The starting design is an 82-residue minibinder that lays its first strand alongside a strand of its target, a bacterial thioesterase.

Target sequence: MTGQVFTVQRRVRFADCDAAGIVFFPRYFEMLNGVVEDWFAGPLEASFRELHVERHVSVPTAAVEARFIAPSRLEDELTFELTVTKLGGASCGLRHRISAGGELRFEATQTIVYVGASLKPEPWPEALRARIAPFVETAP

Starting binder: MSLDFVLKKGLRDVIKALVEVLKKYPMEPARLSARPRRRGGRLYLEIDLRIEREDGSELDISIRKDLDSDSDEVEVEISESR

The two are predicted to dock like this:
């Protein structure tokens, strides 16, 4: 029932890099934002347009912690993997891993919170919670 | 930084401070965290960086913005351990 991994591929572009051709580290976070958005639009069937514009709800980030393990270089083919570390009542812990050629470059954890039209945390809608659940990591 | 939480409050001031820190320490951190912190009843946006230098020393850099304040001030703390 669990252990699914949401995977996205993205090539490192010139705009992602400093003068030495190495990814400027804040760019990783912009890339992660895109991965989360794609996850919501795809497997979760709850695009950000539907959530923010149509329903006036949001999934803001409450915390992030990152490890910068090895540099990524211009034109590297990055593999992004997203899993869920914890699925709470109104919150969700995410794990991000970025690798190239099987070598880990970056890892982060992120906590997101479902915020309804009231601008306060609200429980995940049951359908959305059910679509998140398959991505919960299996216990070691 | 395109995380919604970090973008909502105090982001401009914190980013300016981060840019100044990166000019002085132009190195990729080993670790970075960003989260709200409540201190003395006030809400802060806090970014923490750890930079591991080639000589084995570590720099711990904390950037804090009081989200309840009208001031543009940002607190930056830098500590080094060897």
């Amino acid at each position: 029932m669990t252990g699914q991994v949401f995977t996205v591929q993205r090539r490192v572009r010139f705009a992602d890099c400093d003068a030495a051709g190495i990814v400027f580290f804040p760019r990783y976070f912009e890339m992660l934002n895109g991965v989360v958005e794609d996850w919501f639009a795809g497997p979760l069937e709850a695009s950000f347009r539907e959530l923010h514009v149509e329903r006036h709800v949001s999934v803001p980030t409450a915390a992030v912690e990152a490890r910068f393990i090895a540099p990524s270089r211009l034109e590297d083919e990055l593999t992004f993997e997203l899993t869920v570390t914890k699925l709470g009542g109104a919150s969700c812990g995410l794990r991000h891993r970025i690798s190239a050629g099987g070598e880990l470059r970056f890892e982060a954890t992120q906590t997101i919170v479902y915020v309804g039209a009231s601008l306060k945390p609200e429980p995940w809608p049951e359908a959305l919670r059910a679509r998140i659940a398959p991505f919960v990591e299996t216990a070691p | 930084m395109s995380l919604d939480f970090v973008l909502k409050k105090g982001l401009r001031d914190v980013i300016k401070a981060l840019v100044e820190v990166l000019k002085k320490y132009p190195m990729e951190p080993a670790r970075l965290s960003a989260r709200p912190r409540r201190r003395g009843g006030r809400l802060y946006l806090e970014i923490d960086l750890r930079i591991e230098r080639e000589d084995g020393s570590e720099l711990d850099i904390s950037i804090r913005k009081d989200l309840d304040s009208d001031s543009d001030e940002v607190e930056v703390e830098i500590s080094e351990s060897r």

Binder residues Ala30, Leu32 and Ala34 make backbone hydrogen bonds to target Phe68, Ala66 and Val64, respectively. Nearby, binder Leu22, Glu28, Pro29 and Leu32 cover an aromatic patch formed by target Phe24, Phe25, Phe29 and Phe68. Every structure and outcome here comes from computational prediction, not from experiment. Each candidate mutates the current lead, initially this design, and is compared with it.

## Candidate 1

S2H, L3Q and L49E alter two positions without steady contacts and Leu49, which grazes target Phe25. The set is predicted to be harmless but brings no gain, so it is dropped. The pose shifts, with binder His2 meeting target Leu119 and binder Val19 reaching the aromatic patch.

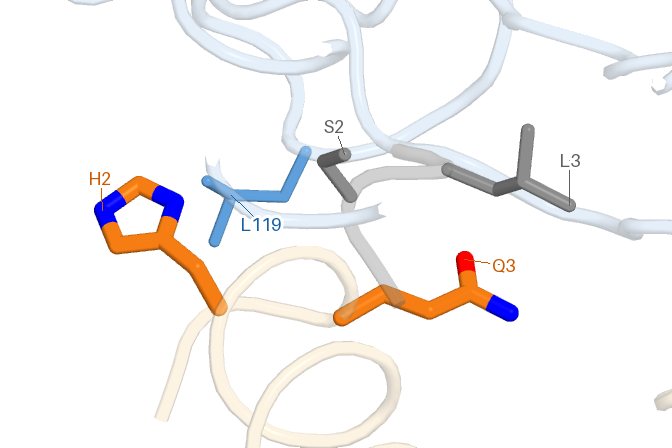
L3Q and S2H near target Leu119, with the old binder overlaid on the new pose, old side chains gray, new ones orange and target residues blue. The close-ups each come from a single predicted structure, whose polar contacts are dashed; the text counts only contacts that most of the models share.

## Candidate 2

L32I changes a strand residue nestled against target Phe25, Phe29 and Phe68. It scores far below the current lead. No reliable pose emerges, suggesting that this patch needs leucine's shape as well as its hydrophobicity.

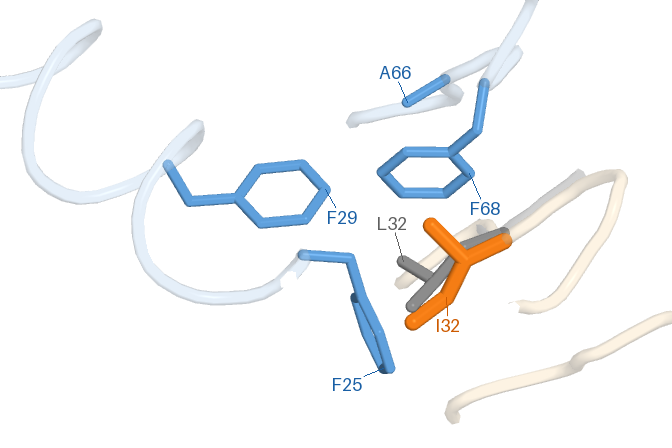
L32I with target Phe25, Phe29, Ala66 and Phe68.

## Candidate 3

S2K, R31L, S33T and P36I come together. Binder Arg31 lies against the like-charged target Arg67, while binder Ser33 touches target Glu65 and binder Pro36 grazes target Ala62. The combination is predicted to be very harmful. The binder cannot be placed with confidence, leaving the cause unclear.

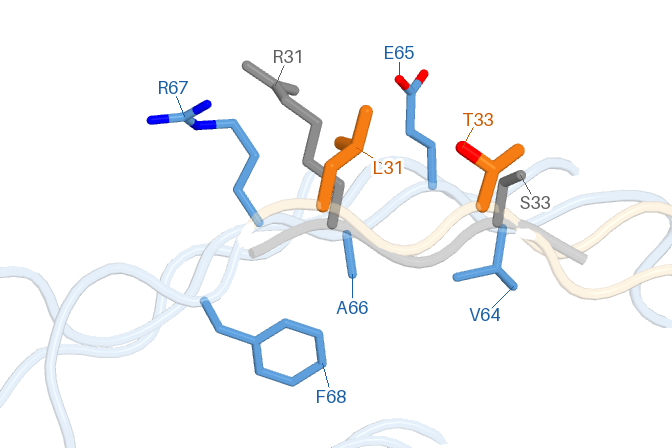
R31L and S33T with target Val64 through Phe68.

## Candidate 4

S2R and K8L, at positions without steady contacts, accompany P29M and A30F in the loop covering target Phe25 and Phe68. The modelled interaction gets much weaker. No dependable pose remains; losing proline's rigidity may contribute.

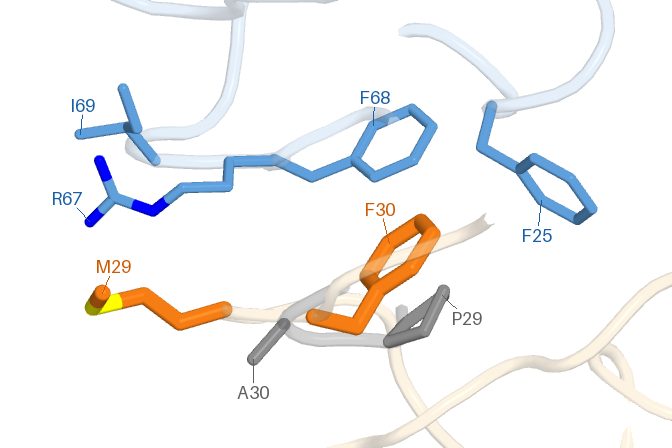
A30F and P29M with target Phe25, Arg67, Phe68 and Ile69.

## Candidate 5

A30I replaces the alanine whose backbone bonds to target Phe68. It scores level with the current lead and is not kept. The bond persists, as suits a contact that does not use the side chain.

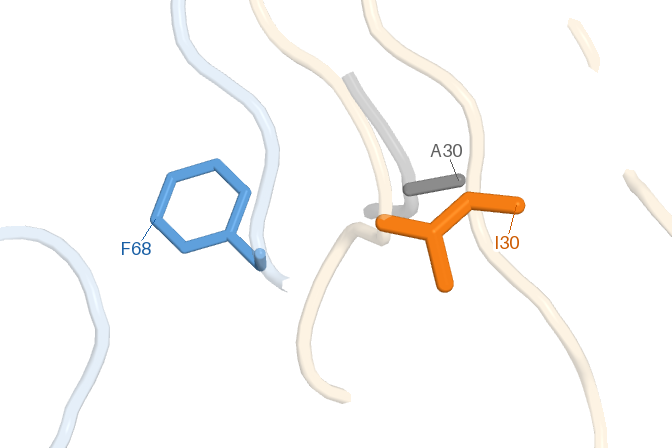
A30I beside target Phe68.

## Candidate 6

L11M changes a first-helix residue with no lasting target contact. It is predicted to be helpful, and this candidate becomes the current lead. Methionine makes no steady contact either, so the contacts do not explain the gain.

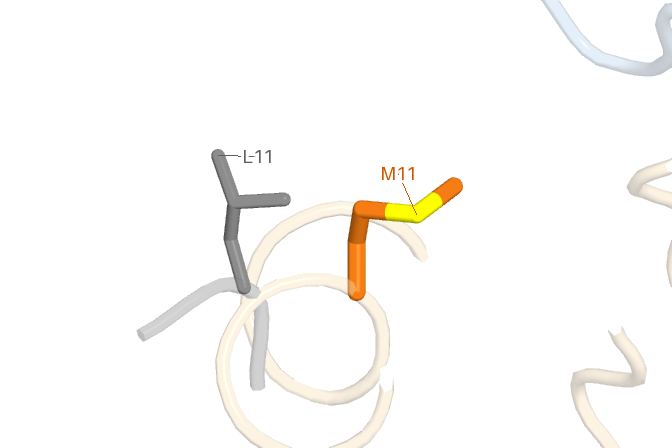
L11M, with no target residue near enough to draw.

## Candidate 7

F5E, L22A, E28Q and L45M are combined. Binder Leu22 touches target Phe25, and binder Glu28 touches target Phe25 and Phe68; the others lack steady contacts. The candidate scores far above the current lead and replaces it.

Binder Ala22 fits against target Phe24, Phe25 and Pro26, while binder Gln28 keeps target Phe68. The helix's beginning also engages: Leu3 meets target Pro121, Asp4 hydrogen-bonds to target Ser58, and Leu7 meets target Pro60. A smaller residue 22 may let the helix settle closer, though this candidate cannot separate the mutations' effects.

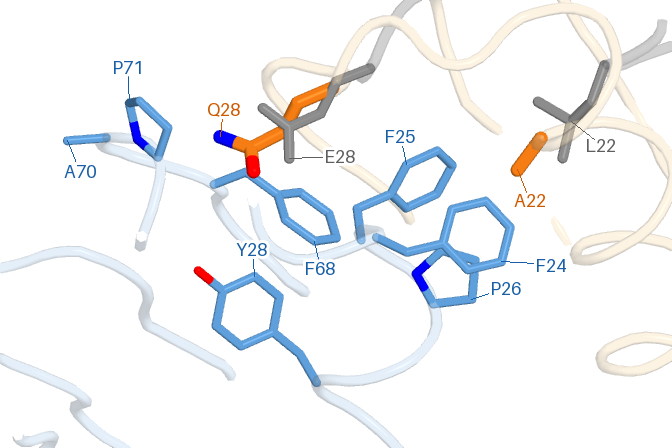
E28Q and L22A with target Phe24, Phe25, Pro26, Tyr28, Phe68, Ala70 and Pro71.

## Candidate 8

S2K, A22L, S33I and R35F alter residues that contact, respectively, target Leu119, the aromatic patch, target Val64 and Glu65 (lightly), and target Ala63. A much weaker binder is expected. No trustworthy pose is found; renewed bulk at position 22 is one possible cause.

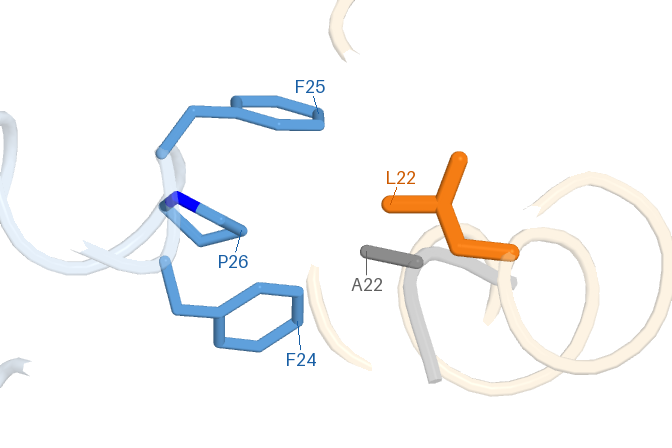
A22L with target Phe24, Phe25 and Pro26.

## Candidate 9

L7V, L18Y and S33G come next. Binder Leu7 rests on target Pro60 and Ala62, binder Leu18 on target Phe25 and Pro26, and binder Ser33 skims the target strand. The set is predicted to destabilize the complex greatly. Binder Tyr18 adds target Phe29, but Val7 disengages and binder residues 2 to 4 lose contacts, suggesting that the helix's beginning loosens.

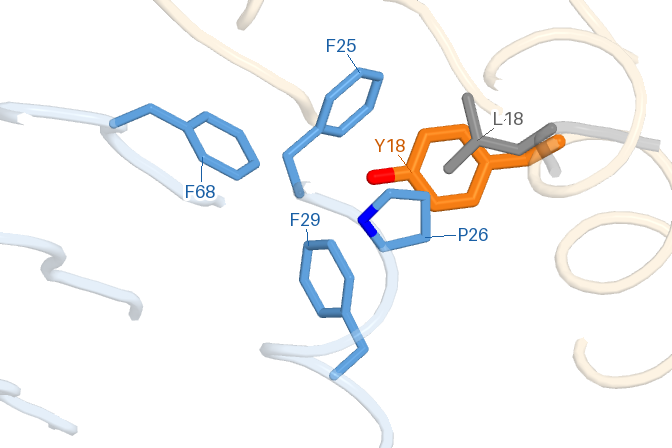
L18Y with target Phe25, Pro26, Phe29 and Phe68.

## Candidate 10

D4M replaces the aspartate that hydrogen-bonds to target Ser58 and touches target Val115. The modelled interaction becomes far weaker. Methionine reaches target Val113, Val115 and Pro121, while binder Leu3 loses that proline. Extra hydrophobic contact apparently cannot repay the lost hydrogen bond and displaced neighbour.

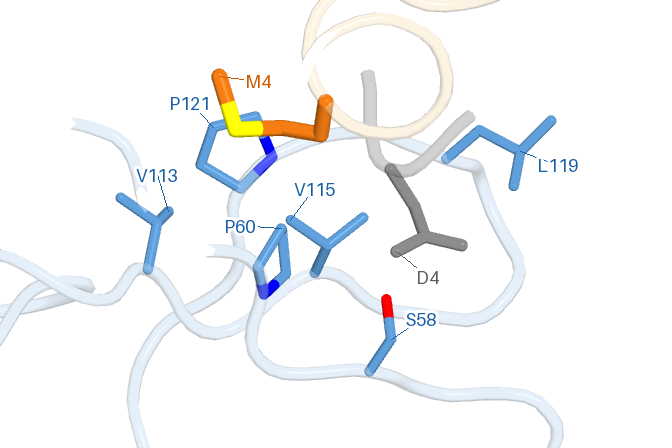
D4M with target Ser58, Pro60, Val113, Val115, Leu119 and Pro121.

## Candidate 11

I15M and D68E change residues without steady contacts, while A30K changes one bonded through its backbone to target Phe68. Together they are predicted to stabilize the complex, and all are carried forward. Binder Lys30 keeps the bond, and Met15 now reaches target Phe29. Flexible methionine against an aromatic ring is a plausible, unisolated source of the gain.

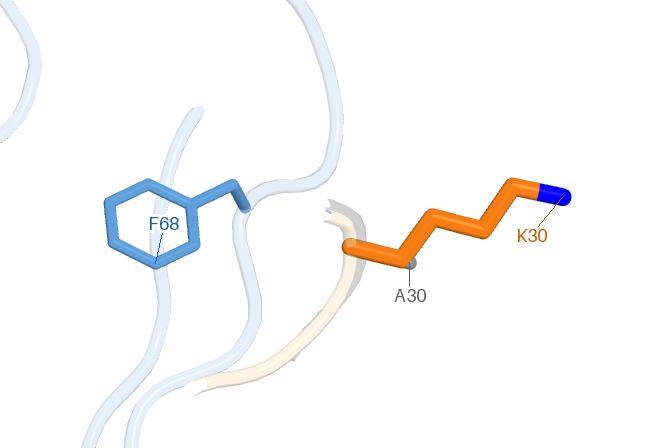
A30K beside target Phe68.

## Candidate 12

P36T replaces a strand proline that brushes target Ala62. It scores below the current lead. Threonine, which has the amide hydrogen proline lacks, forms a backbone hydrogen bond with that alanine. However, binder Asp4 loses target Pro60 and binder Leu7 loses target Ala62, so longer strand pairing may come at the helix's expense.

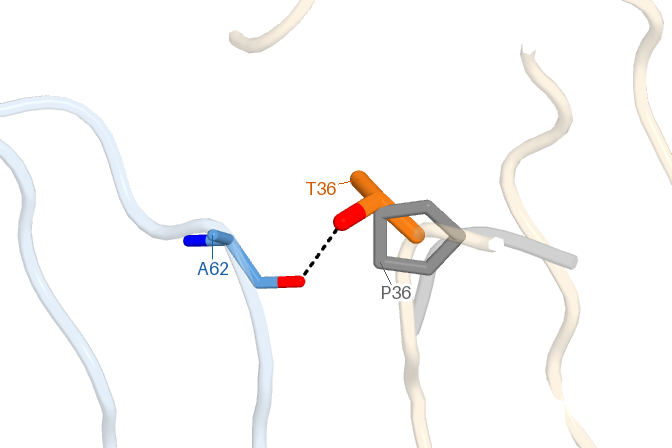
P36T beside target Ala62.

## Candidate 13

L3F, A22L and S33T alter the leucine touching target Val115, Leu119 and Pro121, the alanine on the aromatic patch, and a lightly engaged serine. They are predicted to be harmful. Binder Phe3 adds target Val113, but binder Leu18 loses target Pro26 and binder Leu32 loses target Phe29, perhaps through crowding at position 22.

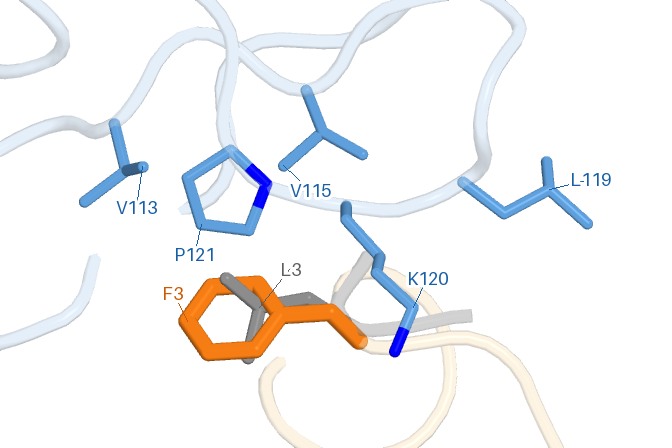
L3F with target Val113, Val115, Leu119, Lys120 and Pro121.

## Candidate 14

M11E, Q28E, K30S and E58D are combined. Binder Met11 grazes target Thr61, binder Gln28 and Lys30 contact target Phe68, and binder Glu58 has no steady partner. The result scores far below the current lead. The loop holds, but binder Asp4, Leu7 and Leu49 lose contacts. Added negative charge may suit this largely nonpolar site poorly.

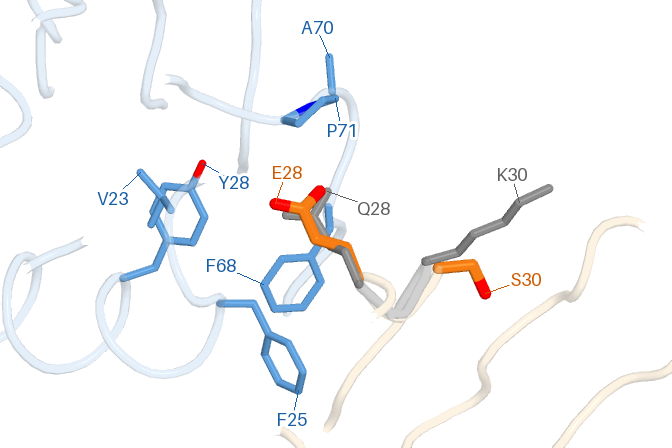
Q28E and K30S with target Val23, Phe25, Tyr28, Phe68, Ala70 and Pro71.

## Candidate 15

L3V, M15I, Q28E and K30E change the leucine on target Val115 and Pro121, the methionine on target Phe29, and the loop on target Phe68. This is expected to be a far weaker binder. Its Ile15 and loop stay engaged, but Val3 has no steady contact and Asp4 loses packing, possibly because valine is too short to anchor the helix.

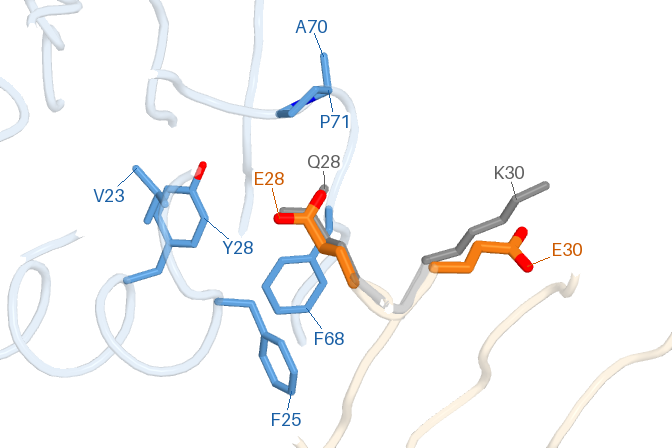
Q28E and K30E with target Val23, Phe25, Tyr28, Phe68, Ala70 and Pro71.

## Candidate 16

L3V, L7F and A22T span the helix, at its contacts around target Pro121, Pro60 and Pro26, respectively. The modelled interaction weakens sharply. Neither binder Val3 nor Phe7 holds the target, and binder Thr22 misses target Pro26. Fit appears to matter beyond hydrophobicity alone.

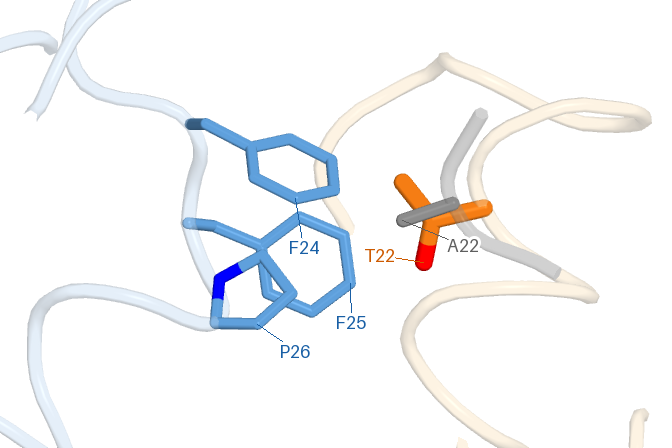
A22T with target Phe24, Phe25 and Pro26.

## Candidate 17

A22I and L49V alter residues on the aromatic patch, while S33Q and A34L alter residues beside target Val64. The set is predicted to destabilize the complex. Binder Leu34 keeps its backbone bond, but Ile22 touches only target Phe25, Val49 disengages, and binder Leu18 and Val19 lose target Pro26. Isoleucine may prop the helix away.

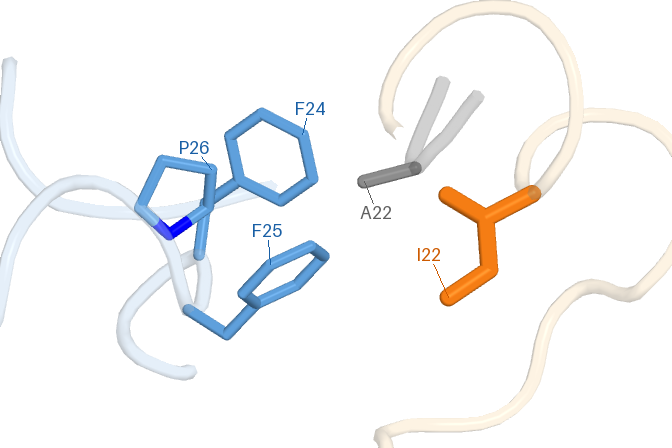
A22I with target Phe24, Phe25 and Pro26.

## Candidate 18

A22L alone enlarges the residue against target Phe24, Phe25 and Pro26. It is predicted to be harmful. Leucine keeps those partners, yet binder Leu18, Leu32 and Leu49 lose target Pro26, Phe29 and Phe25, respectively. This isolates a preference for alanine, probably because it lets neighbouring side chains approach the target.

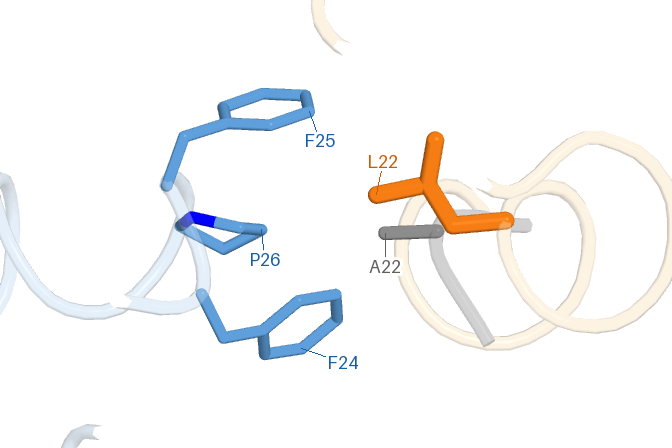
A22L with target Phe24, Phe25 and Pro26.

## What the predictions favor

The best design is candidate 11, which scores far above the start and carries F5E, L11M, I15M, L22A, E28Q, A30K, L45M and D68E.

Final binder: MSLDEVLKKGMRDVMKALVEVAKKYPMQPKRLSARPRRRGGRLYMEIDLRIEREDGSELDISIRKDLESDSDEVEVEISESR

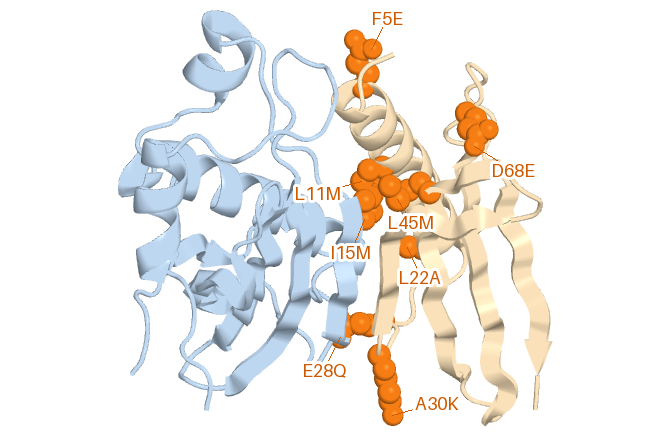
The final complex, with the target pale blue, the binder pale orange and side chains differing from the start as orange spheres.

The predictions favor backbone pairing from binder positions 30, 32 and 34 to target Phe68, Ala66 and Val64. Binder position 30 accepts alanine, isoleucine or lysine, whereas position 32 strongly prefers leucine to isoleucine.

Over the target's aromatic patch, they favor a small binder Ala22 among nonpolar Met15, Leu18, Val19, Pro29 and Leu49. At the helix's beginning, they favor binder Leu3 against target Val115 and Pro121, and binder Leu7 against target Pro60 and Ala62. Binder Asp4 hydrogen-bonds to target Ser58, and binder Lys8 to target His52, although the lysine's contribution is never isolated.

Single mutations argue against L32I, D4M, A22L and P36T. Combinations also caution, less directly, against valine at binder position 3, valine or phenylalanine at 7, and added negative charge around positions 28 and 30. Above all, the predictions disfavor gaining a local contact at the cost of the helix's fit.